Our starting design is an antibody Fv modeled against a largely helical DUF3310 domain-containing protein from Jeotgalibaca porci. Its third heavy-chain loop lies across the target's helices, the first two heavy-chain loops meet a short connecting loop and its surroundings, and the light chain leans on the C-terminal helix.

The target sequence: MALVENDMINQPLHYVGEQGLEVEVVLQNFIPRYEDPYVGHRIASAIEYLLRSPLKNGQQDIEKARKNLDQALVYMEAIE

The starting design: VH: QVQLVQSGAEMKKPGSSVKVSCKASGGTSYYDIVDWVRQAPGQGLEWMGGINLTLGTTKYAEKFQGRLTITADRATNTAYMELSSLRFEDTAIYYCARLIMKFGPDNFTTYWGQGTLVTVSS VL: DIVMTQSPLSLPVTPGEPASISCRSNQSSKNKNVTIPVNWYLQRPGQSPQVLIYFTSDRAPGVPDRFSGSGSGTDFTLKISRVEAEDVGVYYCMQRLGLRITFGPGTKVDIK

Here is the predicted structure of the unmutated complex.
Amino acid sequence: MALVENDMINQPLHYVGEQGLEVEVVLQNFIPRYEDPYVGHRIASAIEYLLRSPLKNGQQDIEKARKNLDQALVYMEAIE
Amino acid sequence: QVQLVQSGAEMKKPGSSVKVSCKASGGTSYYDIVDWVRQAPGQGLEWMGGINLTLGTTKYAEKFQGRLTITADRATNTAYMELSSLRFEDTAIYYCARLIMKFGPDNFTTYWGQGTLVTVSS
Amino acid sequence: DIVMTQSPLSLPVTPGEPASISCRSNQSSKNKNVTIPVNWYLQRPGQSPQVLIYFTSDRAPGVPDRFSGSGSGTDFTLKISRVEAEDVGVYYCMQRLGLRITFGPGTKVDIK
Repeated sequence: MALVENDMINQPLHYVGEQGLEVEVVLQNFIPRYEDPYVGHRIASAIEYLLRSPLKNGQQDIEKARKNLDQALVYMEAIE
Repeated sequence: QVQLVQSGAEMKKPGSSVKVSCKASGGTSYYDIVDWVRQAPGQGLEWMGGINLTLGTTKYAEKFQGRLTITADRATNTAYMELSSLRFEDTAIYYCARLIMKFGPDNFTTYWGQGTLVTVSS
Repeated sequence: DIVMTQSPLSLPVTPGEPASISCRSNQSSKNKNVTIPVNWYLQRPGQSPQVLIYFTSDRAPGVPDRFSGSGSGTDFTLKISRVEAEDVGVYYCMQRLGLRITFGPGTKVDIK
């Protein structure tokens, strides 16, 4: 079974780890476990911001991740 | 680039069924949710039901429970709705709306099909 | 089920003037401090709906900054700072909770 989505050509450097693991591959493997798409969107965005932070926007990306986590919790509480 | 193409207009008699297709082209998505929304002449938008293609789950508005079936064929990236026991008041334009989430901060959006007119008359 | 209302249902406008549309949800959350977001759609005459605003206040790509959304709790507002002729159409608010969607009845914006 293929573990990696093959329709992407390139990823920005800030989404590729030192051993070539791509953030997109990680997200495709785990994010669908969130049934609600608004929750899934917010969690995925938070992870993207956290993982890109050292090579892109630093603290600003941490703050964006935090905002996304807060919103994910809002949606989760509304569903539960 | 995601395009949504719906099947063509239908003329139906009361008591019959109609099946409308909604085919997407484009890449894969973390989430691919198709909602069916109809609009009777001069009226607003009415949600009928939806399917999460990633998880295979469906949900129907109570009004349509029992006569609406939503399915999908993942090999052709096509969603379907079938509405049975048609009545005159089912005359409407039927839209599919597809919620797509891909990797990246700008890749969460909804696309709408062009609409399919279904006319129910004797 | 969620019930959404909009006010006004018909809104005649003069180009260049501001416009404001209200949307109200009867959505009741277990946590009363929680706001379930609203999306806004525009359906121009003869066209499919298009998204203007996600998540109460986030403009969709390509949407002019004269459109803004706000709200909390059960009350939401779409504002157009200066109406243009191309803004004619029916505006719908919408809430999604899980797979379930509810649309408001629509506000028809038309040139006087």

The structures are all models, and every outcome is a prediction calculated from them rather than a measurement. Antibody residues carry H: or L: for heavy or light chain and are numbered sequentially along each chain; residues without a prefix are the target's.

At the outset, H:Phe103 rests against a patch that includes Tyr15, Val23 and Leu27. H:Tyr31, H:Ile33 and H:Leu99 gather around Pro37, while H:Phe108 and L:Phe55 both meet Tyr38 and His41. Each round is compared with the parent sequence, the best design up to that point.

We begin with H:Y31D/L:I36L, and the prediction is essentially unchanged. In CDR-H1, H:Tyr31 lies against Pro32, Tyr34 and Pro37 and hydrogen-bonds to the Tyr34 backbone, whereas aspartate only grazes Pro32 and Tyr34. In CDR-L1, leucine keeps isoleucine's contact with Ala78. New hydrogen bonds from H:Asp106 to Ser45 and Tyr49 may offset the lost ring. The parent sequence stays.

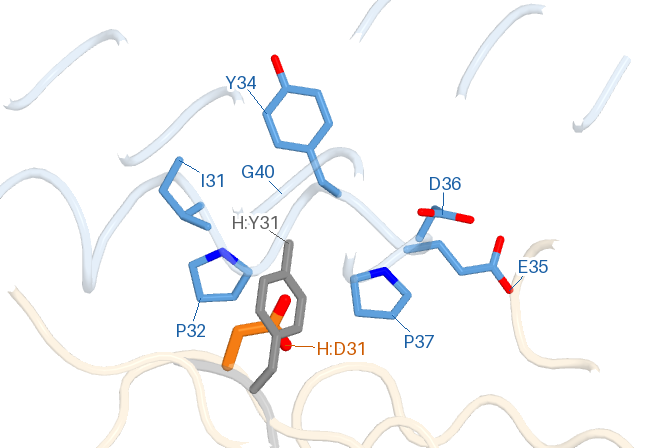
H:Y31D near Pro32, Tyr34 and Pro37, with the old side chain in gray, the new one in orange and target residues in blue. Only one of the repeated predictions is pictured each time, with dashes for its possible hydrogen bonds; the discussion ignores those that don't recur across predictions.

Round two, H:P105T, scores level with the parent sequence. This CDR-H3 proline only skims Tyr15, Glu48, Tyr49 and Arg52. Threonine settles against Glu48 and Tyr49 and adds a backbone hydrogen bond to Glu48, but the closer fit does not earn it a place.

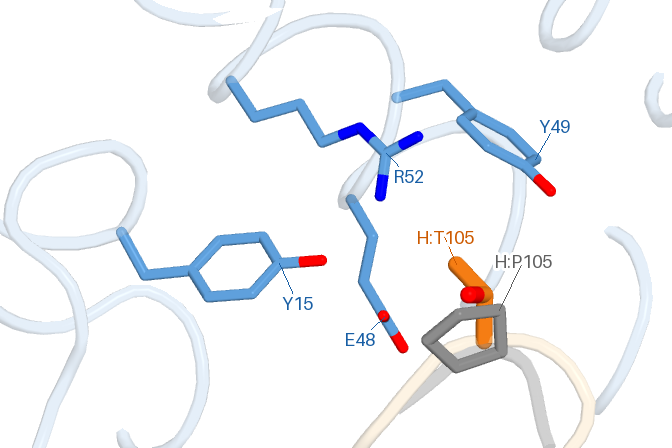
H:P105T beside Tyr15, Glu48, Tyr49 and Arg52.

With H:G27N, the calculation shows no preference. Neither glycine nor asparagine holds a lasting contact from this part of CDR-H1, so the added amide apparently has no partner. We keep glycine.

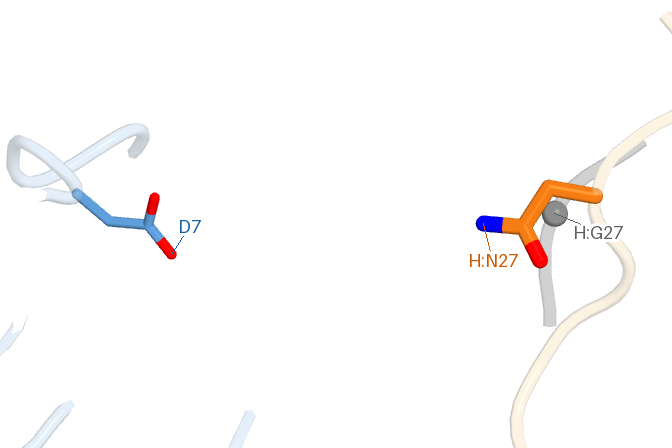
H:G27N, shown with Asp7.

Next is L:I36E, which is expected neither to help nor to hurt. Isoleucine sits against Ala78, and glutamate hardly reaches it. Since a charged residue does about as well as isoleucine, this small hydrophobic contact probably matters little. The substitution is set aside.

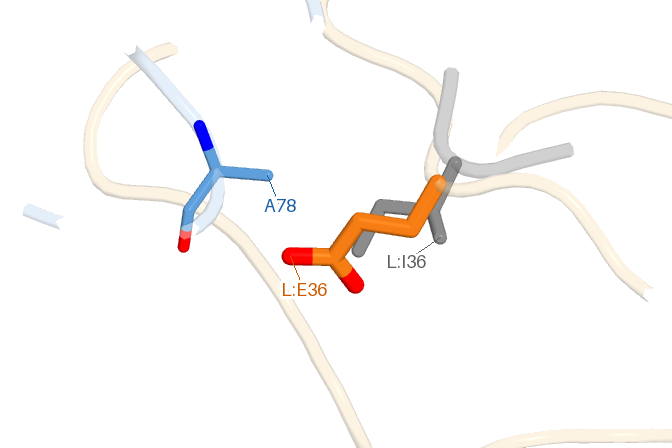
L:I36E next to Ala78.

In round five, H:N52L makes no appreciable difference to the prediction. The CDR-H2 asparagine brushes Glu35, and leucine presses more fully against it. A hydrocarbon offers nothing to a carboxylate's charge, which may be why the extra contact goes unrewarded. Asparagine remains.

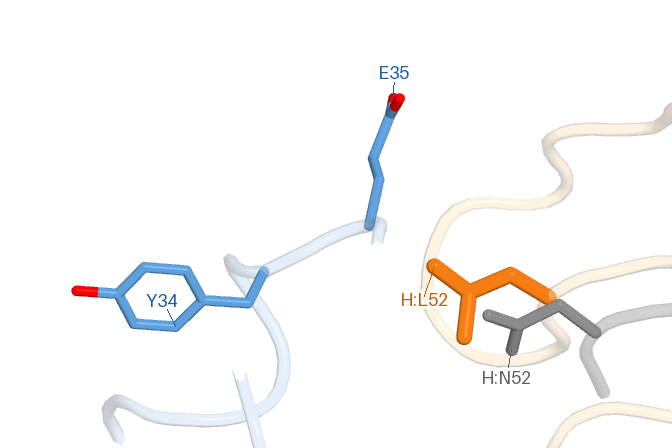
H:N52L beside Tyr34 and Glu35.

H:Y30S also scores about even. In CDR-H1, tyrosine covers Leu27 and Gln28, while the smaller serine keeps only Gln28. Meanwhile H:Phe103 trades Gln11, Tyr15 and Val23 for Gln28, Ile31 and Ala44, perhaps making up for the missing ring. The parent sequence is unchanged.

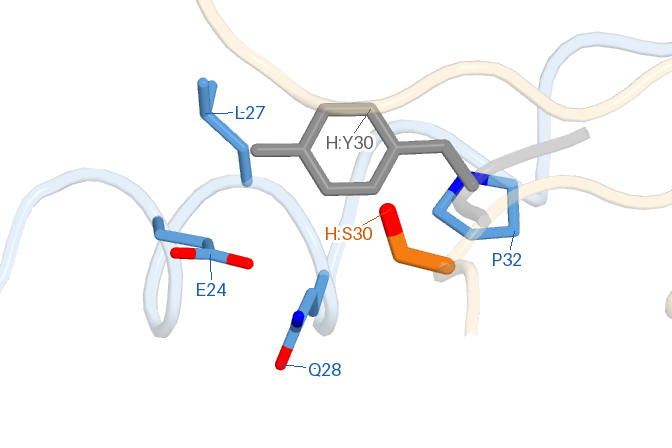
H:Y30S near Glu24, Leu27, Gln28 and Pro32.

Round seven pairs H:Y31F/H:P105G, with no predicted gain or loss. Phenylalanine lacks tyrosine's hydrogen bond to the Tyr34 backbone but spreads over Ile31, Tyr34, Asp36, Pro37 and Gly40, and neighboring H:Tyr30 reaches Ala44. Glycine gives up the proline's faint contacts. The effects may be small or may cancel, and neither substitution is retained.

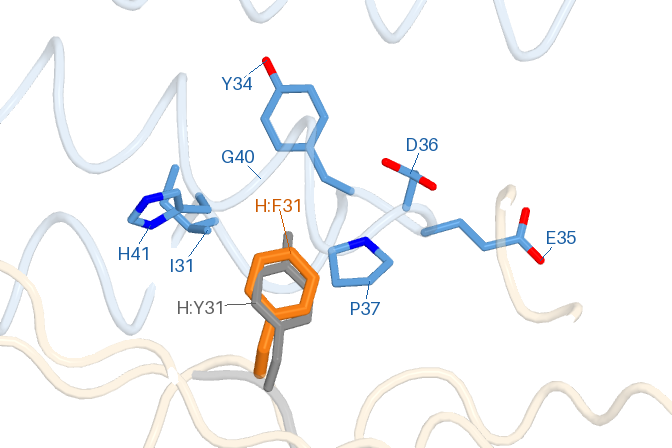
H:Y31F among Ile31, Tyr34, Asp36, Pro37 and Gly40.

Then comes H:N107K, a predicted gain. The CDR-H3 asparagine has no stable contact with the target. Lysine lies along His41 and forms a salt bridge with Glu48. Its length and positive charge plausibly suit this spot, letting an unused position reach an acidic side chain on the helix. This design becomes the parent sequence.

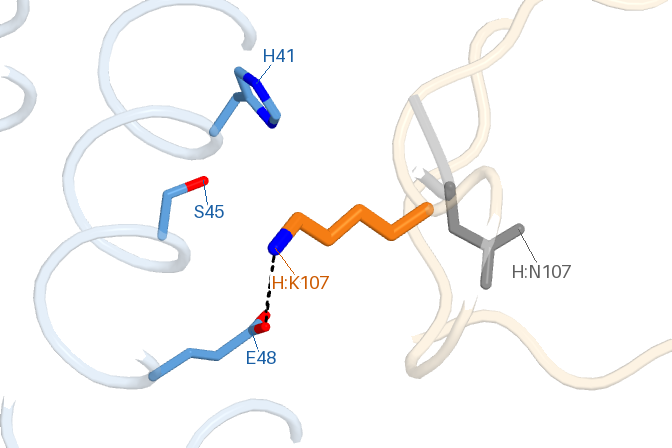
H:N107K with His41, Ser45 and Glu48.

In round nine, H:L99E/H:F108I scores above that new parent sequence. Both positions are in CDR-H3. H:Leu99 rests on Pro37, whereas glutamate lies against Tyr38 and hydrogen-bonds to it. H:Phe108 covers Pro37, Tyr38 and His41, whereas isoleucine makes only glancing contact with the latter two.

The neighbors adjust as well. H:Tyr30 gains a hydrogen bond to Glu48, H:Tyr31 shifts toward Ile31 and Gly40, and H:Met101 leaves Gly40. A carboxylate is a good partner for a tyrosine hydroxyl, and removing a bulky ring may let the loops resettle, but we cannot assign the credit to either substitution alone. Both are carried forward.

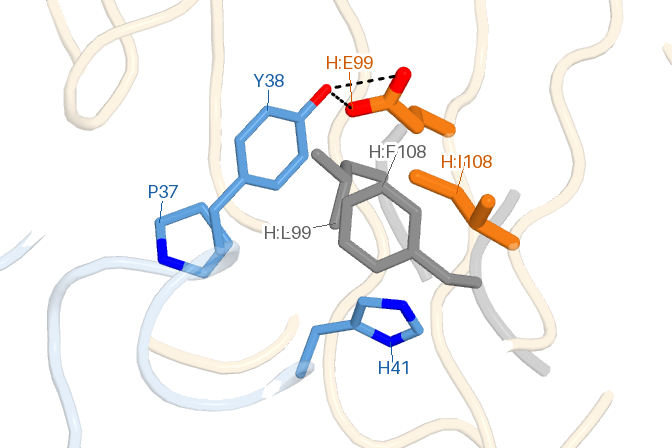
H:L99E/H:F108I around Pro37, Tyr38 and His41.

For H:Y31R/H:N52D, the predicted binding holds steady. H:Tyr31 now hydrogen-bonds to the backbones of Ile31 and Tyr34 and lies over Ile31, Pro32, Pro37 and Gly40. Arginine bonds to the backbones of Tyr34 and Glu35 and keeps Pro37, a reasonable exchange for a long hydrogen-bond donor. Aspartate, like asparagine, scarcely meets Glu35, and H:Tyr30 switches its hydrogen bond from Glu48 to His41. We pass over this pair.

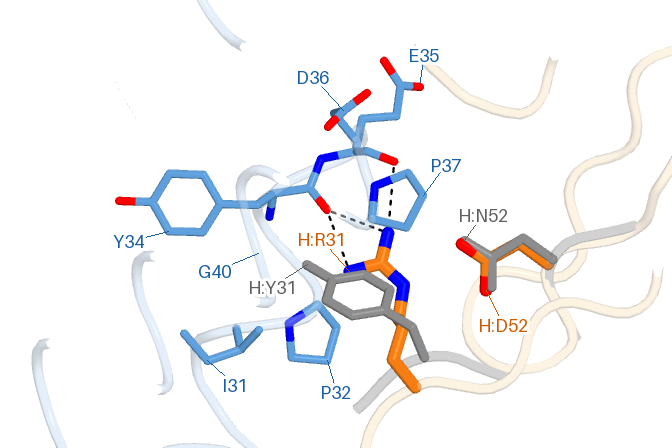
H:Y31R/H:N52D near Ile31, Tyr34, Glu35 and Pro37.

Round eleven, H:N52D/H:M101F, brings a large predicted loss. In CDR-H3, phenylalanine meets the same residues as methionine: Pro37, Tyr38 and His41. Aspartate loses touch with Glu35, possibly through charge repulsion. Elsewhere H:Thr54 comes away from Pro32, H:Leu55 from Glu35 and L:Leu97 from Tyr75, suggesting a wider loosening of the interface. The pair is dropped.

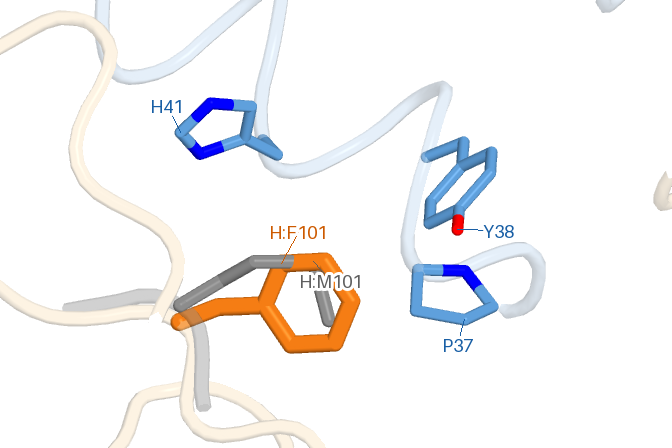
H:M101F against Pro37, Tyr38 and His41.

On its own, H:M101F is disfavored by the calculation, though less severely. Its partners are again Pro37, Tyr38 and His41, so the contacts do not explain the decline. Perhaps flexible methionine fits this surface better than a rigid ring. The comparison also suggests that H:N52D deepens the loss alongside phenylalanine, despite being tolerated in round ten. Methionine stays.

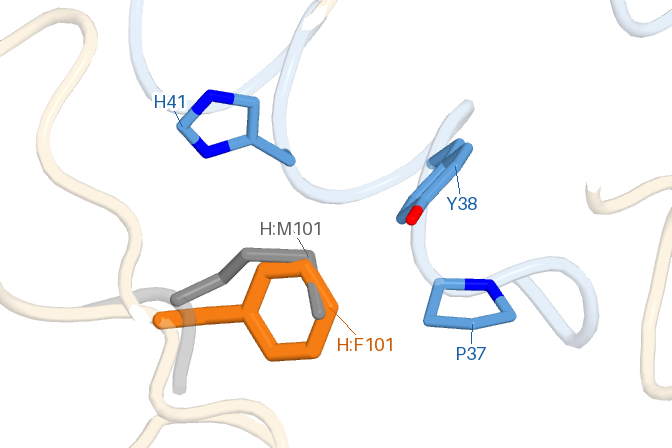
The single substitution H:M101F, with Pro37, Tyr38 and His41.

Taken alone, H:Y31R scores on a par with the parent sequence. This time arginine lies along Ile31, Gly40 and His41, without tyrosine's bonds to the target backbone. H:Tyr30 loses Ala44 and its bond to Glu48, while L:Leu99 picks up Pro37. This region seems to accept several arrangements, and we keep tyrosine.

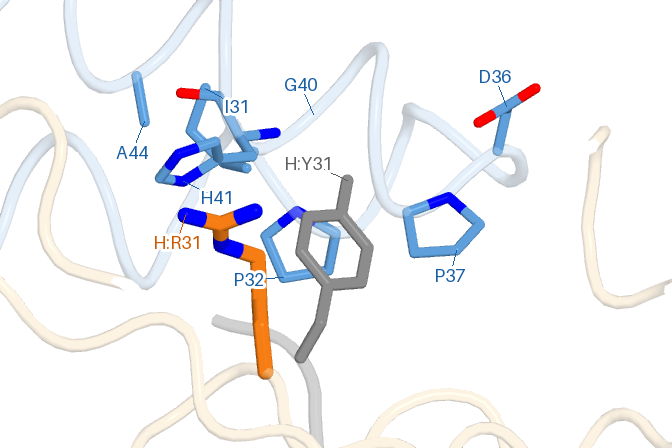
H:Y31R near Ile31, Gly40 and His41.

In round fourteen, H:G104Y is expected to hurt badly. The glycine in CDR-H3 hydrogen-bonds to Glu48 through its backbone. Tyrosine loses that bond and lies against Pro12 and Tyr15 instead, and H:Asp106 loses its hydrogen bond to Asn68. The ring probably pushes the loop out of position, so it is not adopted.

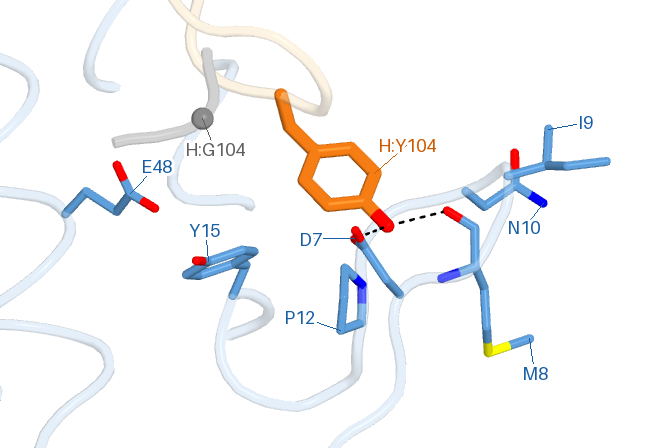
H:G104Y with Pro12, Tyr15 and Glu48.

H:G104N gives a predicted loss too, plain but smaller. Asparagine also forfeits the backbone bond and makes only slight contact with Glu48. Since a large aromatic and a modest polar residue both break this bond, the loop likely needs glycine's small size or backbone freedom. Glycine is retained.

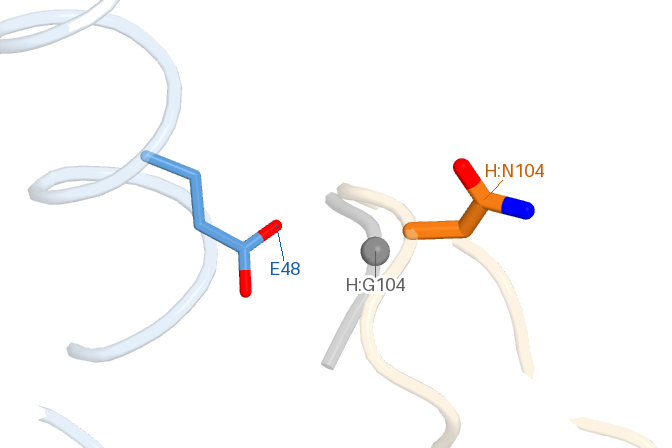
H:G104N beside Glu48.

With H:Y31R/L:I101V, the prediction is about the same as for the parent sequence. Arginine keeps only Ile31 of tyrosine's partners, and in CDR-L3 neither isoleucine nor valine engages the target consistently. H:Tyr30 again loses Ala44 and Glu48, and L:Gly98 loses its backbone bond to Asp36. The contacts alone do not explain why so much can go without a penalty. Neither substitution is kept.

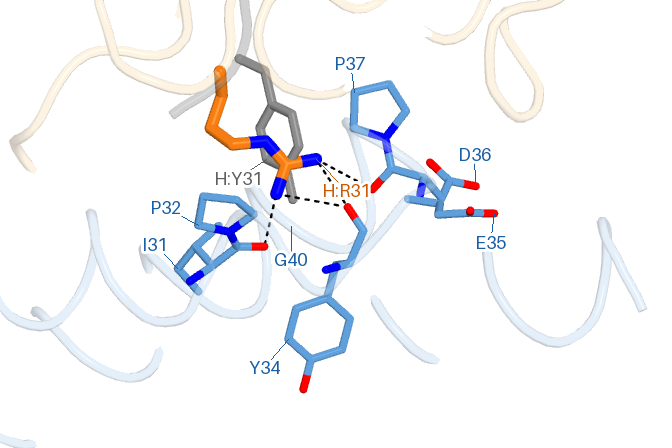
H:Y31R near Ile31, Pro32, Tyr34 and Pro37.

The best design overall is therefore the one from round nine, carrying H:L99E/H:N107K/H:F108I. It scores far above the starting design, and its modeled interface is moderately confident. H:Lys107 is not among the steady contacts in this model, so its salt bridge remains a tentative explanation for the earlier gain.

Its sequence: VH: QVQLVQSGAEMKKPGSSVKVSCKASGGTSYYDIVDWVRQAPGQGLEWMGGINLTLGTTKYAEKFQGRLTITADRATNTAYMELSSLRFEDTAIYYCAREIMKFGPDKITTYWGQGTLVTVSS VL: DIVMTQSPLSLPVTPGEPASISCRSNQSSKNKNVTIPVNWYLQRPGQSPQVLIYFTSDRAPGVPDRFSGSGSGTDFTLKISRVEAEDVGVYYCMQRLGLRITFGPGTKVDIK

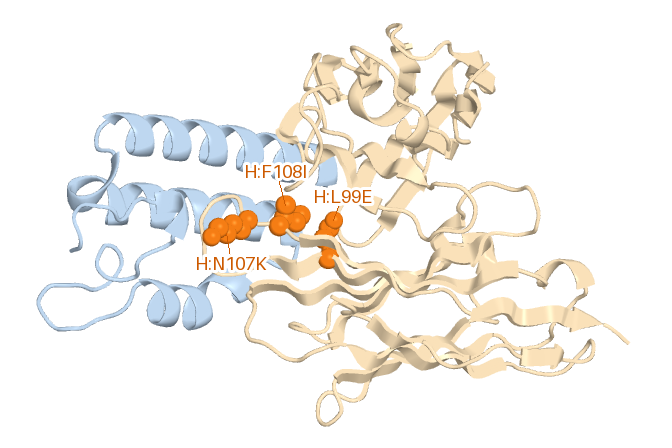
The whole final complex, with the target in pale blue, the antibody in pale orange and the side chains that differ from the start as orange spheres.

So what does this target want? The predictions favor a closely fitted CDR-H3 along the helix running from Pro37 to Arg52. They favor flexible H:Met101 over Pro37, Tyr38 and His41, H:Gly104 with its backbone bonded to Glu48, and a long, positive side chain at H:107. They also favor H:Glu99, which hydrogen-bonds to Tyr38, together with the smaller H:Ile108.

Other contacts are prominent in the model but were never varied. Aromatic H:Phe103 covers Tyr15, Val23 and Leu27, and L:Phe55 meets Tyr38, His41, Arg42 and Tyr75. Acidic H:Asp106 forms a salt bridge with Arg42 and hydrogen bonds with Ser45, Tyr49 and Asn68.

The calculation tolerates the substitutions tried at H:27, H:30, H:31, H:105, L:36 and L:101 without rewarding them. It argues against replacing H:Gly104 with a larger residue, and against phenylalanine at H:101, especially in combination with aspartate at H:52.